# Designing an antibody Fv against RHINO

The target was RHINO from the melanogaster subgroup, possibly a single domain of it.

Target sequence: GSTKPFGVNRGLDLDKILHCYQMNDDLFMFVTWKGCSSIDAVHINDIKEAYPLQIIKYFESLRIIVPKGSGSGSGSGS

Starting Fv, numbered sequentially along each chain: VH: DVQLQESGPGLVKPSQSLSLTCSVTGYSVTSITFWSWIRQFPGNKLEWMGYISSDGDQDFNPSLKSRFSITRDTSKNQFFLKLNSVTTEDTATYYCTRLEFIHGLTFFWGQGTSVTVSS VL: DIQLTQTTSSLSASLGDRVTISCRASQDVFFMLNWYQQKPDGTVKLLIYYTNQTSSGVPSRFTASGSGRDYSLAISNLEQEDIATYFCQQLVQFPATFGGGTKLEIK

Structure prediction before any mutation:
């Protein structure tokens, strides 16, 4: 493996969140960084304090299809 | 650089347990990542056997029918495979691996160790 | 489990040729498809991740593409060191699964 920094340890600004992957209880974001061509997988806990608005916008951009007559999924209390 | 080196017996008798060690250098087994075992059967088929996370959480390929476990020893920077009740169908080359994050979610592979299950 | 099929198990080509190795998934893998090279001595290295991104140190003659269920790896200007078996791999859902491999030989 490489000793090069990755993820937040690159010291670069977050560019885009491309995809989200869940592995058991761990949620990973596939991200790009400004000035870097590499795609990193970063745990959401590593970026949620620094980039909360970008994470929120990523999840807001997803299309959520709610089955007709179903109450499954996240809460409906708004 | 990170190095992964498998060690253990090359020959195991049917019905016994297979135990393998992965020795890790250049990276801590307590780092936030997933440590896993992948085996390659004769004929090239690859099977991801399961993982242990940095927090000790584990999950296994259902094909192993709870015969498989992973443990780690943080003081020796090692993690281990145990596979119970082996048969000749467990004959394979076994690789320890680390899930890398610098190139998306991809595997970094050890050198591989050949294991034959035979009487 | 998601099955990955590499219909060509063995491929023979000449130095300098261009070859293409195909991988078809049993369902959409959403670009989360990687390629590995296994040398004859058993060592395995990442070549391509996330459909078409090259790993560090991989020659530019290795390229890849795909979407949905259909992915391919291309190797141009074949060199002797390209003798290997090539595997596609997904990690869209547990467990990770691999294609059956395509063995490349230089004639």

All structures and outcomes here were predicted computationally, and none has been tested by experiment.

## CDR-H3 and its neighbours

Round 1 tried H:Phe101Ile (H: and L: mark the antibody's heavy and light chains, while target residues carry no prefix). The phenylalanine, in CDR-H3, lay against Phe6, Phe28 and Ala41 and shared a backbone hydrogen bond with Ala41. The substitution made predicted binding weaker, so the starting design remained the incumbent, the best design so far. The variant could not be placed reliably on the target. Isoleucine is also hydrophobic, but it probably could not replace a flat ring between two aromatic partners.

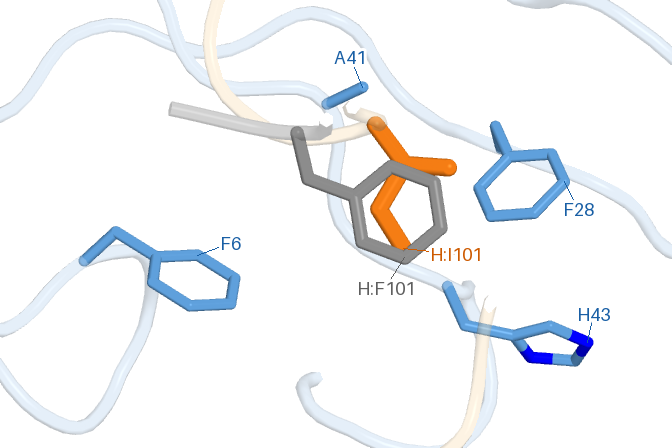
H:Phe101Ile is overlaid on the earlier pose beside Phe6, Phe28 and Ala41, with the old side chain gray, the new one orange and target residues blue. These views use one predicted model apiece and draw its polar contacts as dashes; the text follows the consensus of the predictions, so the two can differ.

Round 2 combined H:Leu105Phe, L:Tyr50Asp and L:Leu91Val. H:Leu105 had touched Tyr21, Phe28, Phe30 and Ala41; L:Tyr50, in CDR-L2, Phe30 and Ile39; and L:Leu91, in CDR-L3, Tyr21. The variant's predicted affinity decreased, and it was dropped. No dependable pose emerged. Crowding, a charge beside nonpolar residues or a shortened side chain could each have contributed.

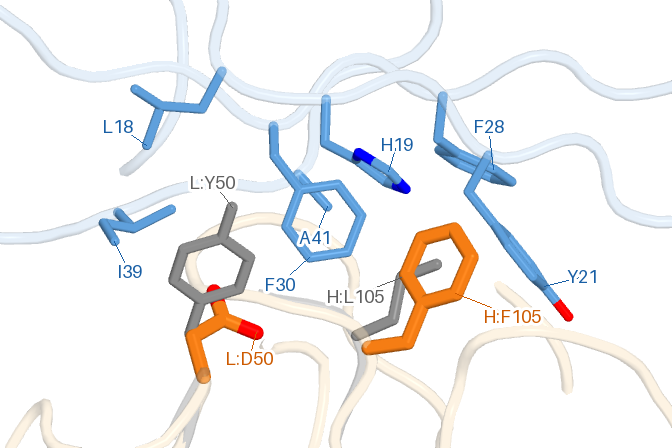
H:Leu105Phe and L:Tyr50Asp are overlaid on the earlier pose near Tyr21, Phe28, Phe30 and Ile39.

Round 3 brought together H:Phe34Leu, H:Phe101Ala and L:Leu91Tyr. H:Phe34, in CDR-H1, had rested on Met23, Asp26 and Phe28, while the other two held the contacts already described. Predicted binding was tentatively reduced, and the incumbent stayed. The placement was again uncertain. Removing both rings that met Phe28 was a plausible cause, although the larger residue at L:91 could also have interfered.

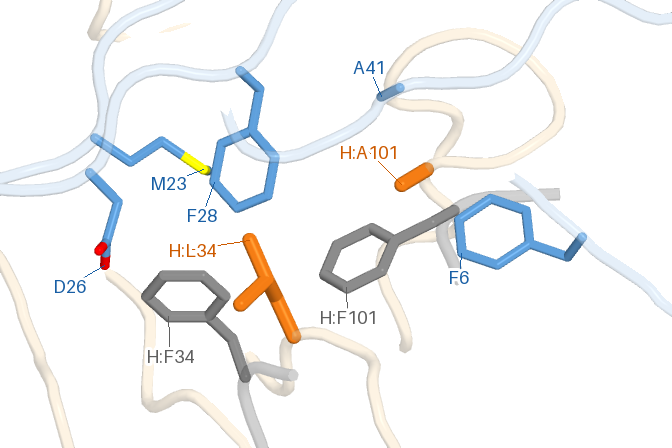
H:Phe101Ala and H:Phe34Leu are shown with Phe6, Met23, Asp26, Phe28 and Ala41.

## Around the acidic turn and Ile39

Round 4 tested H:Asp55Lys, H:Ile102Thr and L:Met32Trp. H:Asp55, in CDR-H2, had no persistent contact, H:Ile102 touched Lys4 and Phe6, and L:Met32, in CDR-L1, touched His19, Tyr21 and Phe30. Modelled binding came out stronger than for the incumbent, and all three were carried forward.

The lysine formed a salt bridge with Asp26, the threonine retained Phe6 and gained a backbone-mediated hydrogen bond to Ser38, and the tryptophan covered Leu18, His19, Phe30 and Ile39. Elsewhere some contacts were exchanged, with L:Tyr49 losing its hydrogen bond to the Ile39 backbone. Complementary charge and broader nonpolar coverage may both have helped, but their shares could not be separated.

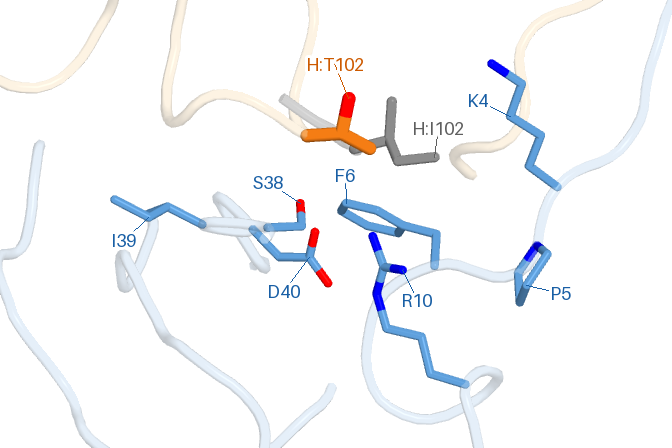
H:Ile102Thr is shown with Lys4, Phe6, Ser38 and Ile39.

Round 5 made one substitution in CDR-H2, H:Asp57Ser, where the aspartate sat close to the target's Asp25 and Asp26. It made predicted binding stronger and was kept. The serine settled against Asn24, H:Tyr51 hydrogen-bonded to that same residue, and L:Tyr49 regained its bond to Ile39. Relief of repulsion between like charges was the likely reason: a neutral side chain could approach this acidic turn more easily than a carboxylate.

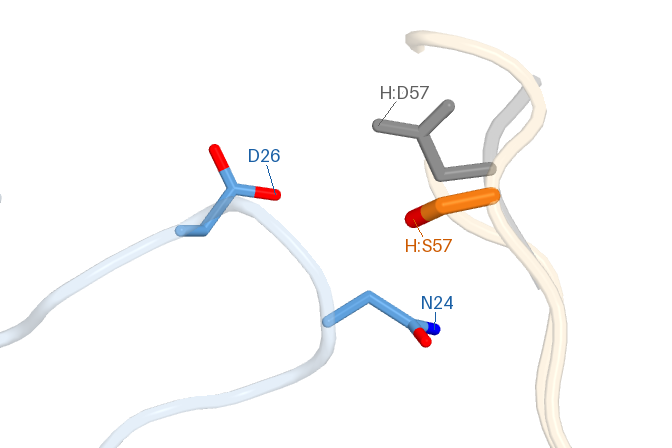
H:Asp57Ser is shown beside Asn24 and Asp26.

Round 6 combined H:Phe34Tyr, H:Leu99Arg and H:His103Thr. H:Phe34 still lay on Met23, Asp26 and Phe28, H:Leu99 touched Met23, and H:His103 only grazed Ile39. The variant's computed affinity increased, and it became the incumbent.

The tyrosine preserved the ring contacts and added a hydrogen bond to Asp26. The arginine still lay against Met23, as its long aliphatic stem allows. H:Thr103 and H:Thr102 both formed backbone hydrogen bonds with Ile39, although H:Tyr51 lost its bond to Asn24. The gain may have come from adding polar bonds while keeping the central packing, but no single substitution could be credited.

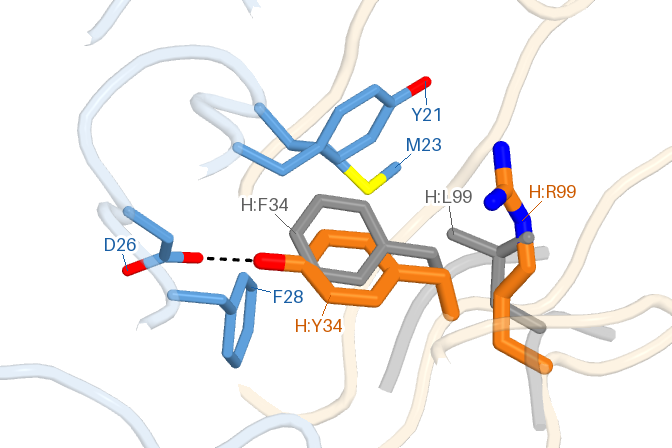
H:Phe34Tyr and H:Leu99Arg are shown with Tyr21, Met23, Asp26 and Phe28.

## CDR-H1 and the light-chain surface

Round 7 tried H:Tyr34Trp, L:Tyr50Leu and L:Phe94Ile. H:Tyr34 held its packing and its bond to Asp26, L:Tyr50 now touched Leu18 and Ile39, and L:Phe94, in CDR-L3, spanned Tyr21 and Met23. Modelled binding was, provisionally, greatly reduced, and the variant was set aside. The pose shifted. Tryptophan kept the packing but lost the hydrogen bond, leucine reached only Ile39, and isoleucine only Met23. Each replacement thus did just part of its predecessor's job, and the losses may have added up.

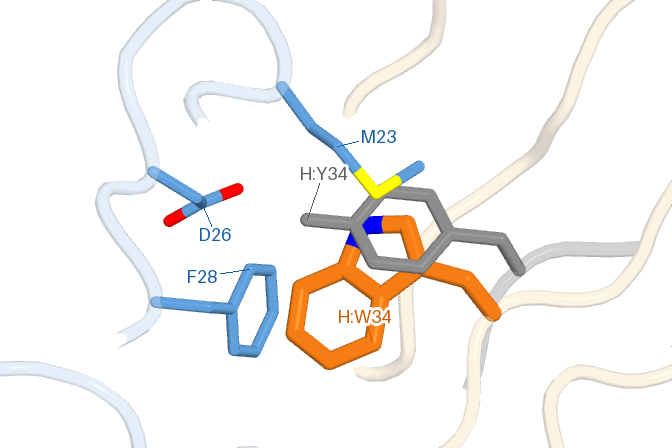
H:Tyr34Trp is shown with Met23, Asp26 and Phe28.

Round 8 tested L:Trp32His alone, at the ring covering Leu18, His19, Phe30 and Ile39. Predicted binding came out far weaker than for the incumbent, so tryptophan stayed. The variant had no well-defined pose. Histidine is aromatic too, but smaller and more polar, and it probably could not span this broad, largely hydrophobic patch.

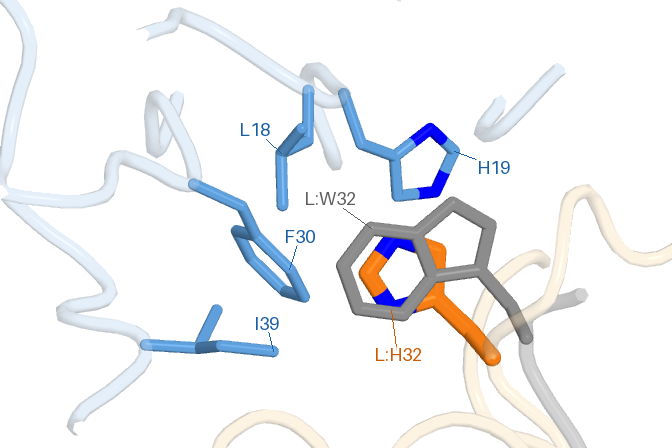
L:Trp32His is overlaid on the earlier pose among Leu18, His19, Phe30 and Ile39.

Round 9 used L:Tyr50Phe to remove the hydroxyl from a ring that touched Leu18 and Ile39. This made predicted binding essentially no different, and the incumbent kept its tyrosine. Phenylalanine met the same two residues, suggesting that the ring did the work and the hydroxyl was dispensable.

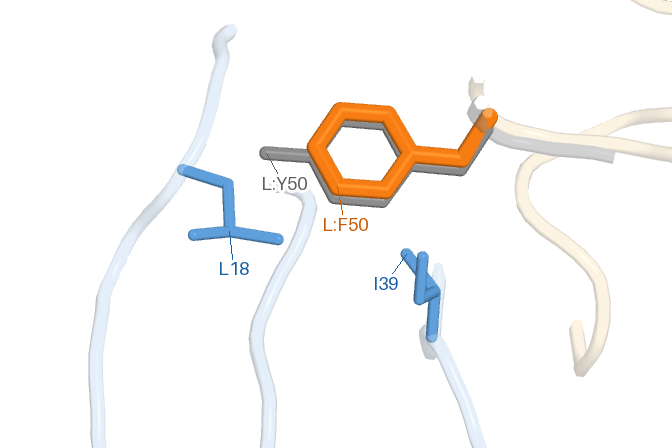
L:Tyr50Phe is shown beside Leu18 and Ile39.

Round 10 combined H:Tyr34Glu, H:Ser57Gly and L:Phe94Asn. H:Tyr34 had engaged Met23, Asp26 and Phe28, H:Ser57 had by now a hydrogen bond to Asn24, and L:Phe94 lay across Tyr21 and Met23. The variant's predicted affinity decreased sharply, and it was discarded.

In a shifted pose, the glutamate and asparagine both hydrogen-bonded to Tyr21, while the glycine scarcely reached Asn24. H:Arg99 left Met23, H:Phe101 lost its packing on Ala41, and H:Thr102 lost its bond to Ile39. The new polar bonds apparently did not repay the loss of two rings, and an acid near Asp26 may have added to the cost.

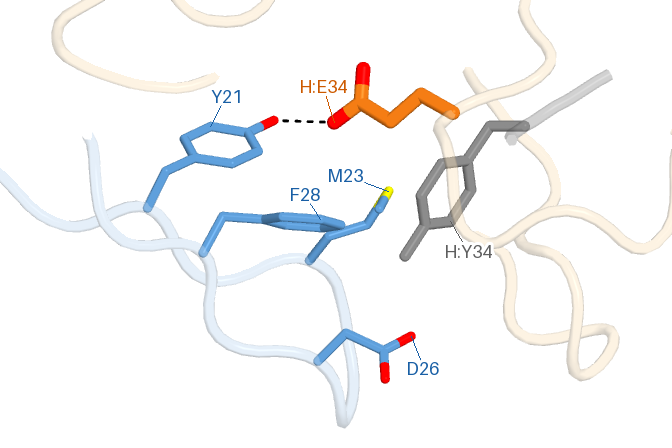
H:Tyr34Glu is shown with Tyr21, Met23, Asp26 and Phe28.

Round 11 tried L:Leu91Met. The leucine touched Tyr21 and Phe30 and made a backbone-mediated hydrogen bond to His19. Computed binding was tentatively improved, and the methionine was carried forward. It made the same contacts, while H:Tyr34 lost some packing on Asp26, so the contacts did not explain the gain. A flexible, unbranched side chain may simply have fitted the two rings better.

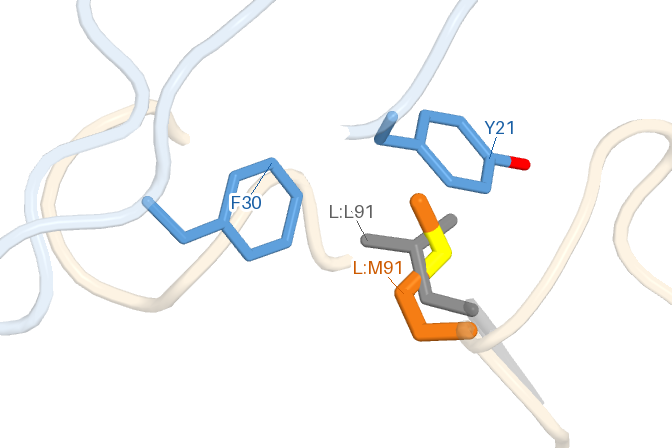
L:Leu91Met is shown against Tyr21 and Phe30.

## The CDR-H3 backbone and the flanking loops

Round 12 joined H:Phe101Ile, H:Gly104Leu and L:Phe94Glu. H:Phe101 engaged Phe6, Phe28 and Ala41, H:Gly104 shared a backbone hydrogen bond with Ile39, and L:Phe94 covered Tyr21 and Met23. Modelled binding came out much weaker than for the incumbent, which was retained.

The pose moved. The isoleucine kept Phe6 and Phe28 but lost Ala41, the leucine pressed against Phe30, Ile39, Asp40 and Ala41, and the glutamate only brushed Tyr21. H:Lys55 recovered a salt bridge with Asp26, but the backbone bonds from H:101 through H:104 all disappeared. The extra side-chain contacts seemed a poor exchange for that network.

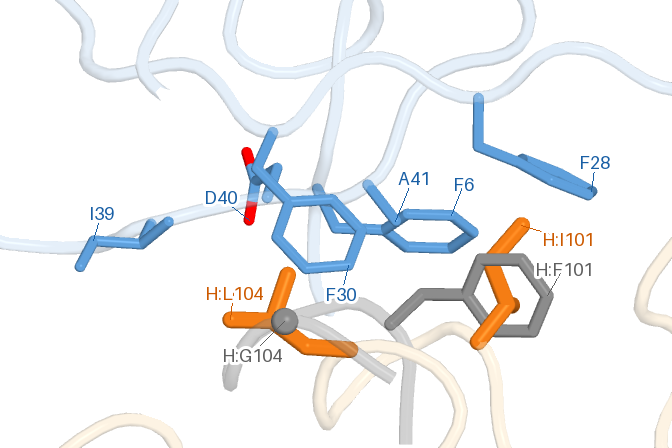
H:Phe101Ile and H:Gly104Leu are shown with Phe6, Phe28, Phe30, Ile39 and Ala41.

Round 13 isolated H:Gly104Leu, at the glycine bonded to the Ile39 backbone. It made predicted binding far weaker and was not kept. No reliable pose was found. Together with round 12, this suggested that the loop needed glycine's small size or backbone freedom to lie close to the target.

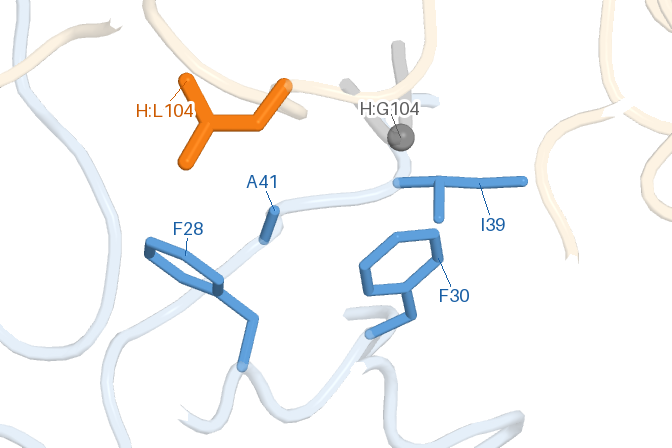
H:Gly104Leu is overlaid on the earlier pose near Phe28, Phe30, Ile39 and Ala41.

Round 14 tested H:Asp59Asn, L:Phe94Glu and L:Ala96Thr. H:Asp59, in CDR-H2, had no regular partner, L:Phe94 lay on Tyr21 and Met23, and L:Ala96 just reached Tyr21. The variant's expected affinity decreased steeply, leaving the incumbent in place. Its position on the target was unresolved. Exchanging a ring for a charge at L:94 was a plausible cause, though crowding at L:96 could not be excluded.

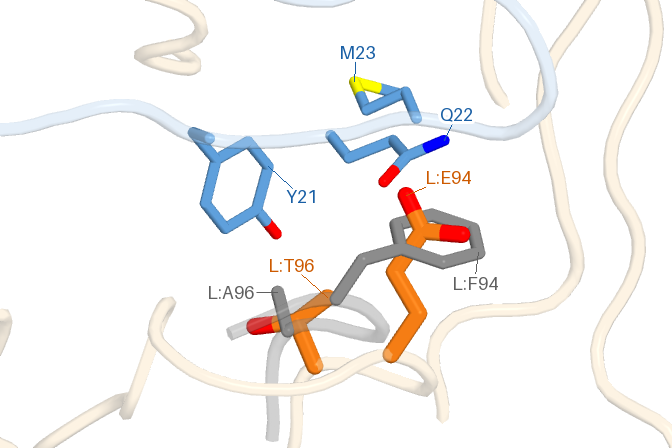
L:Phe94Glu and L:Ala96Thr are overlaid on the earlier pose beside Tyr21, Gln22 and Met23.

Round 15 examined H:Asp59Asn alone, at a residue without a lasting target contact. Predicted binding was tentatively unchanged, and the aspartate stayed. The asparagine touched Asn24 and hydrogen-bonded to it, perhaps to little effect because an exposed bond largely replaces bonds to water. This pointed to the light-chain pair as the likelier source of the loss in round 14.

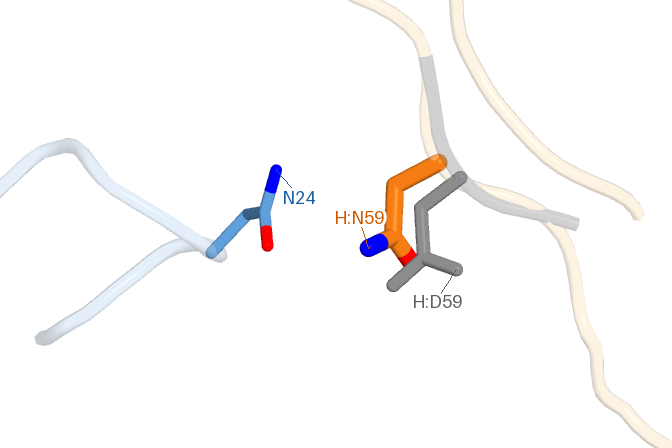
H:Asp59Asn is shown beside Asn24.

Round 16 combined H:Arg99Asn, H:Phe101Val and H:Thr102His. H:Arg99 touched Met23, H:Phe101 held its usual three partners, and H:Thr102 touched Phe6 and bonded to the Ile39 backbone. Computed binding came out far weaker than for the incumbent, and none was adopted. The variant could not be positioned with confidence. Losing the ring at H:101 fitted the lesson of round 1, but the other two may also have disturbed the loop.

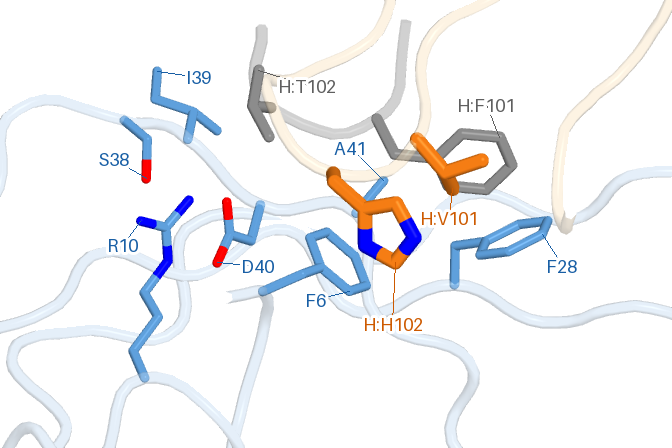
H:Phe101Val and H:Thr102His are overlaid on the earlier pose near Phe6, Phe28, Ile39 and Ala41.

Round 17 tried H:Phe101Tyr, L:Phe31Asn and L:Gln93Val. H:Phe101 sat among Phe6, Phe28 and Ala41, L:Phe31 had no stable contact, and L:Gln93 grazed Tyr21. Together they made predicted binding much weaker, and the incumbent stood. The pose shifted, and the tyrosine lay against His43 instead of the former partners, while neither light-chain position changed its contacts. The nonpolar site may have had no room for a hydroxyl, although indirect effects from the light chain remained possible.

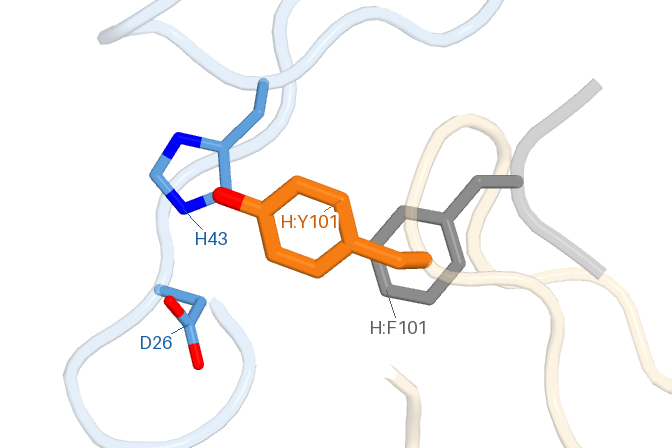
H:Phe101Tyr is shown with Asp26 and His43, with the old binder overlaid on the new pose.

## What the predictions favored

The best design was the one from round 11, predicted to bind far better than the start and with a confidently modelled interface. It carried H:Phe34Tyr, H:Asp55Lys, H:Asp57Ser, H:Leu99Arg, H:Ile102Thr, H:His103Thr, L:Met32Trp and L:Leu91Met.

Its sequence was: VH: DVQLQESGPGLVKPSQSLSLTCSVTGYSVTSITYWSWIRQFPGNKLEWMGYISSKGSQDFNPSLKSRFSITRDTSKNQFFLKLNSVTTEDTATYYCTRREFTTGLTFFWGQGTSVTVSS VL: DIQLTQTTSSLSASLGDRVTISCRASQDVFFWLNWYQQKPDGTVKLLIYYTNQTSSGVPSRFTASGSGRDYSLAISNLEQEDIATYFCQQMVQFPATFGGGTKLEIK

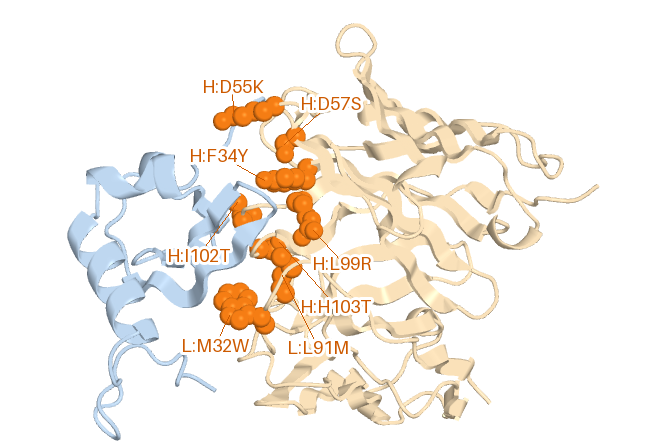
The whole final complex is shown with the target pale blue, the binder pale orange and the side chains that differ from the start as orange spheres.

The predictions favored a CDR-H3 that combined hydrophobic packing with backbone pairing. That meant phenylalanine at H:101 against Phe6, Phe28 and Ala41, threonines at H:102 and H:103 and glycine at H:104 along Ile39, and leucine at H:105 among Tyr21, Phe28, Phe30 and Ala41. The support for H:Phe101 and H:Gly104 was firmest, since each was replaced alone.

On the light chain, they favored broad nonpolar coverage: tryptophan at L:32, either tyrosine or phenylalanine at L:50, and methionine at L:91. Phenylalanine at L:94 and tyrosine at H:34, both beside Met23, also appeared useful, though they were only changed in combinations. Near Asp25 and Asp26, neutral serine was preferred to aspartate at H:57. Lysine at H:55 suited the local charge, but its salt bridge was not a steady feature of the best design.

The changes to avoid, on these predictions, were a smaller ring at L:32, an aliphatic residue at H:101, bulk at H:104, an acid at H:57 facing the acidic turn, and the trading of aromatic packing or backbone pairing for scattered new contacts.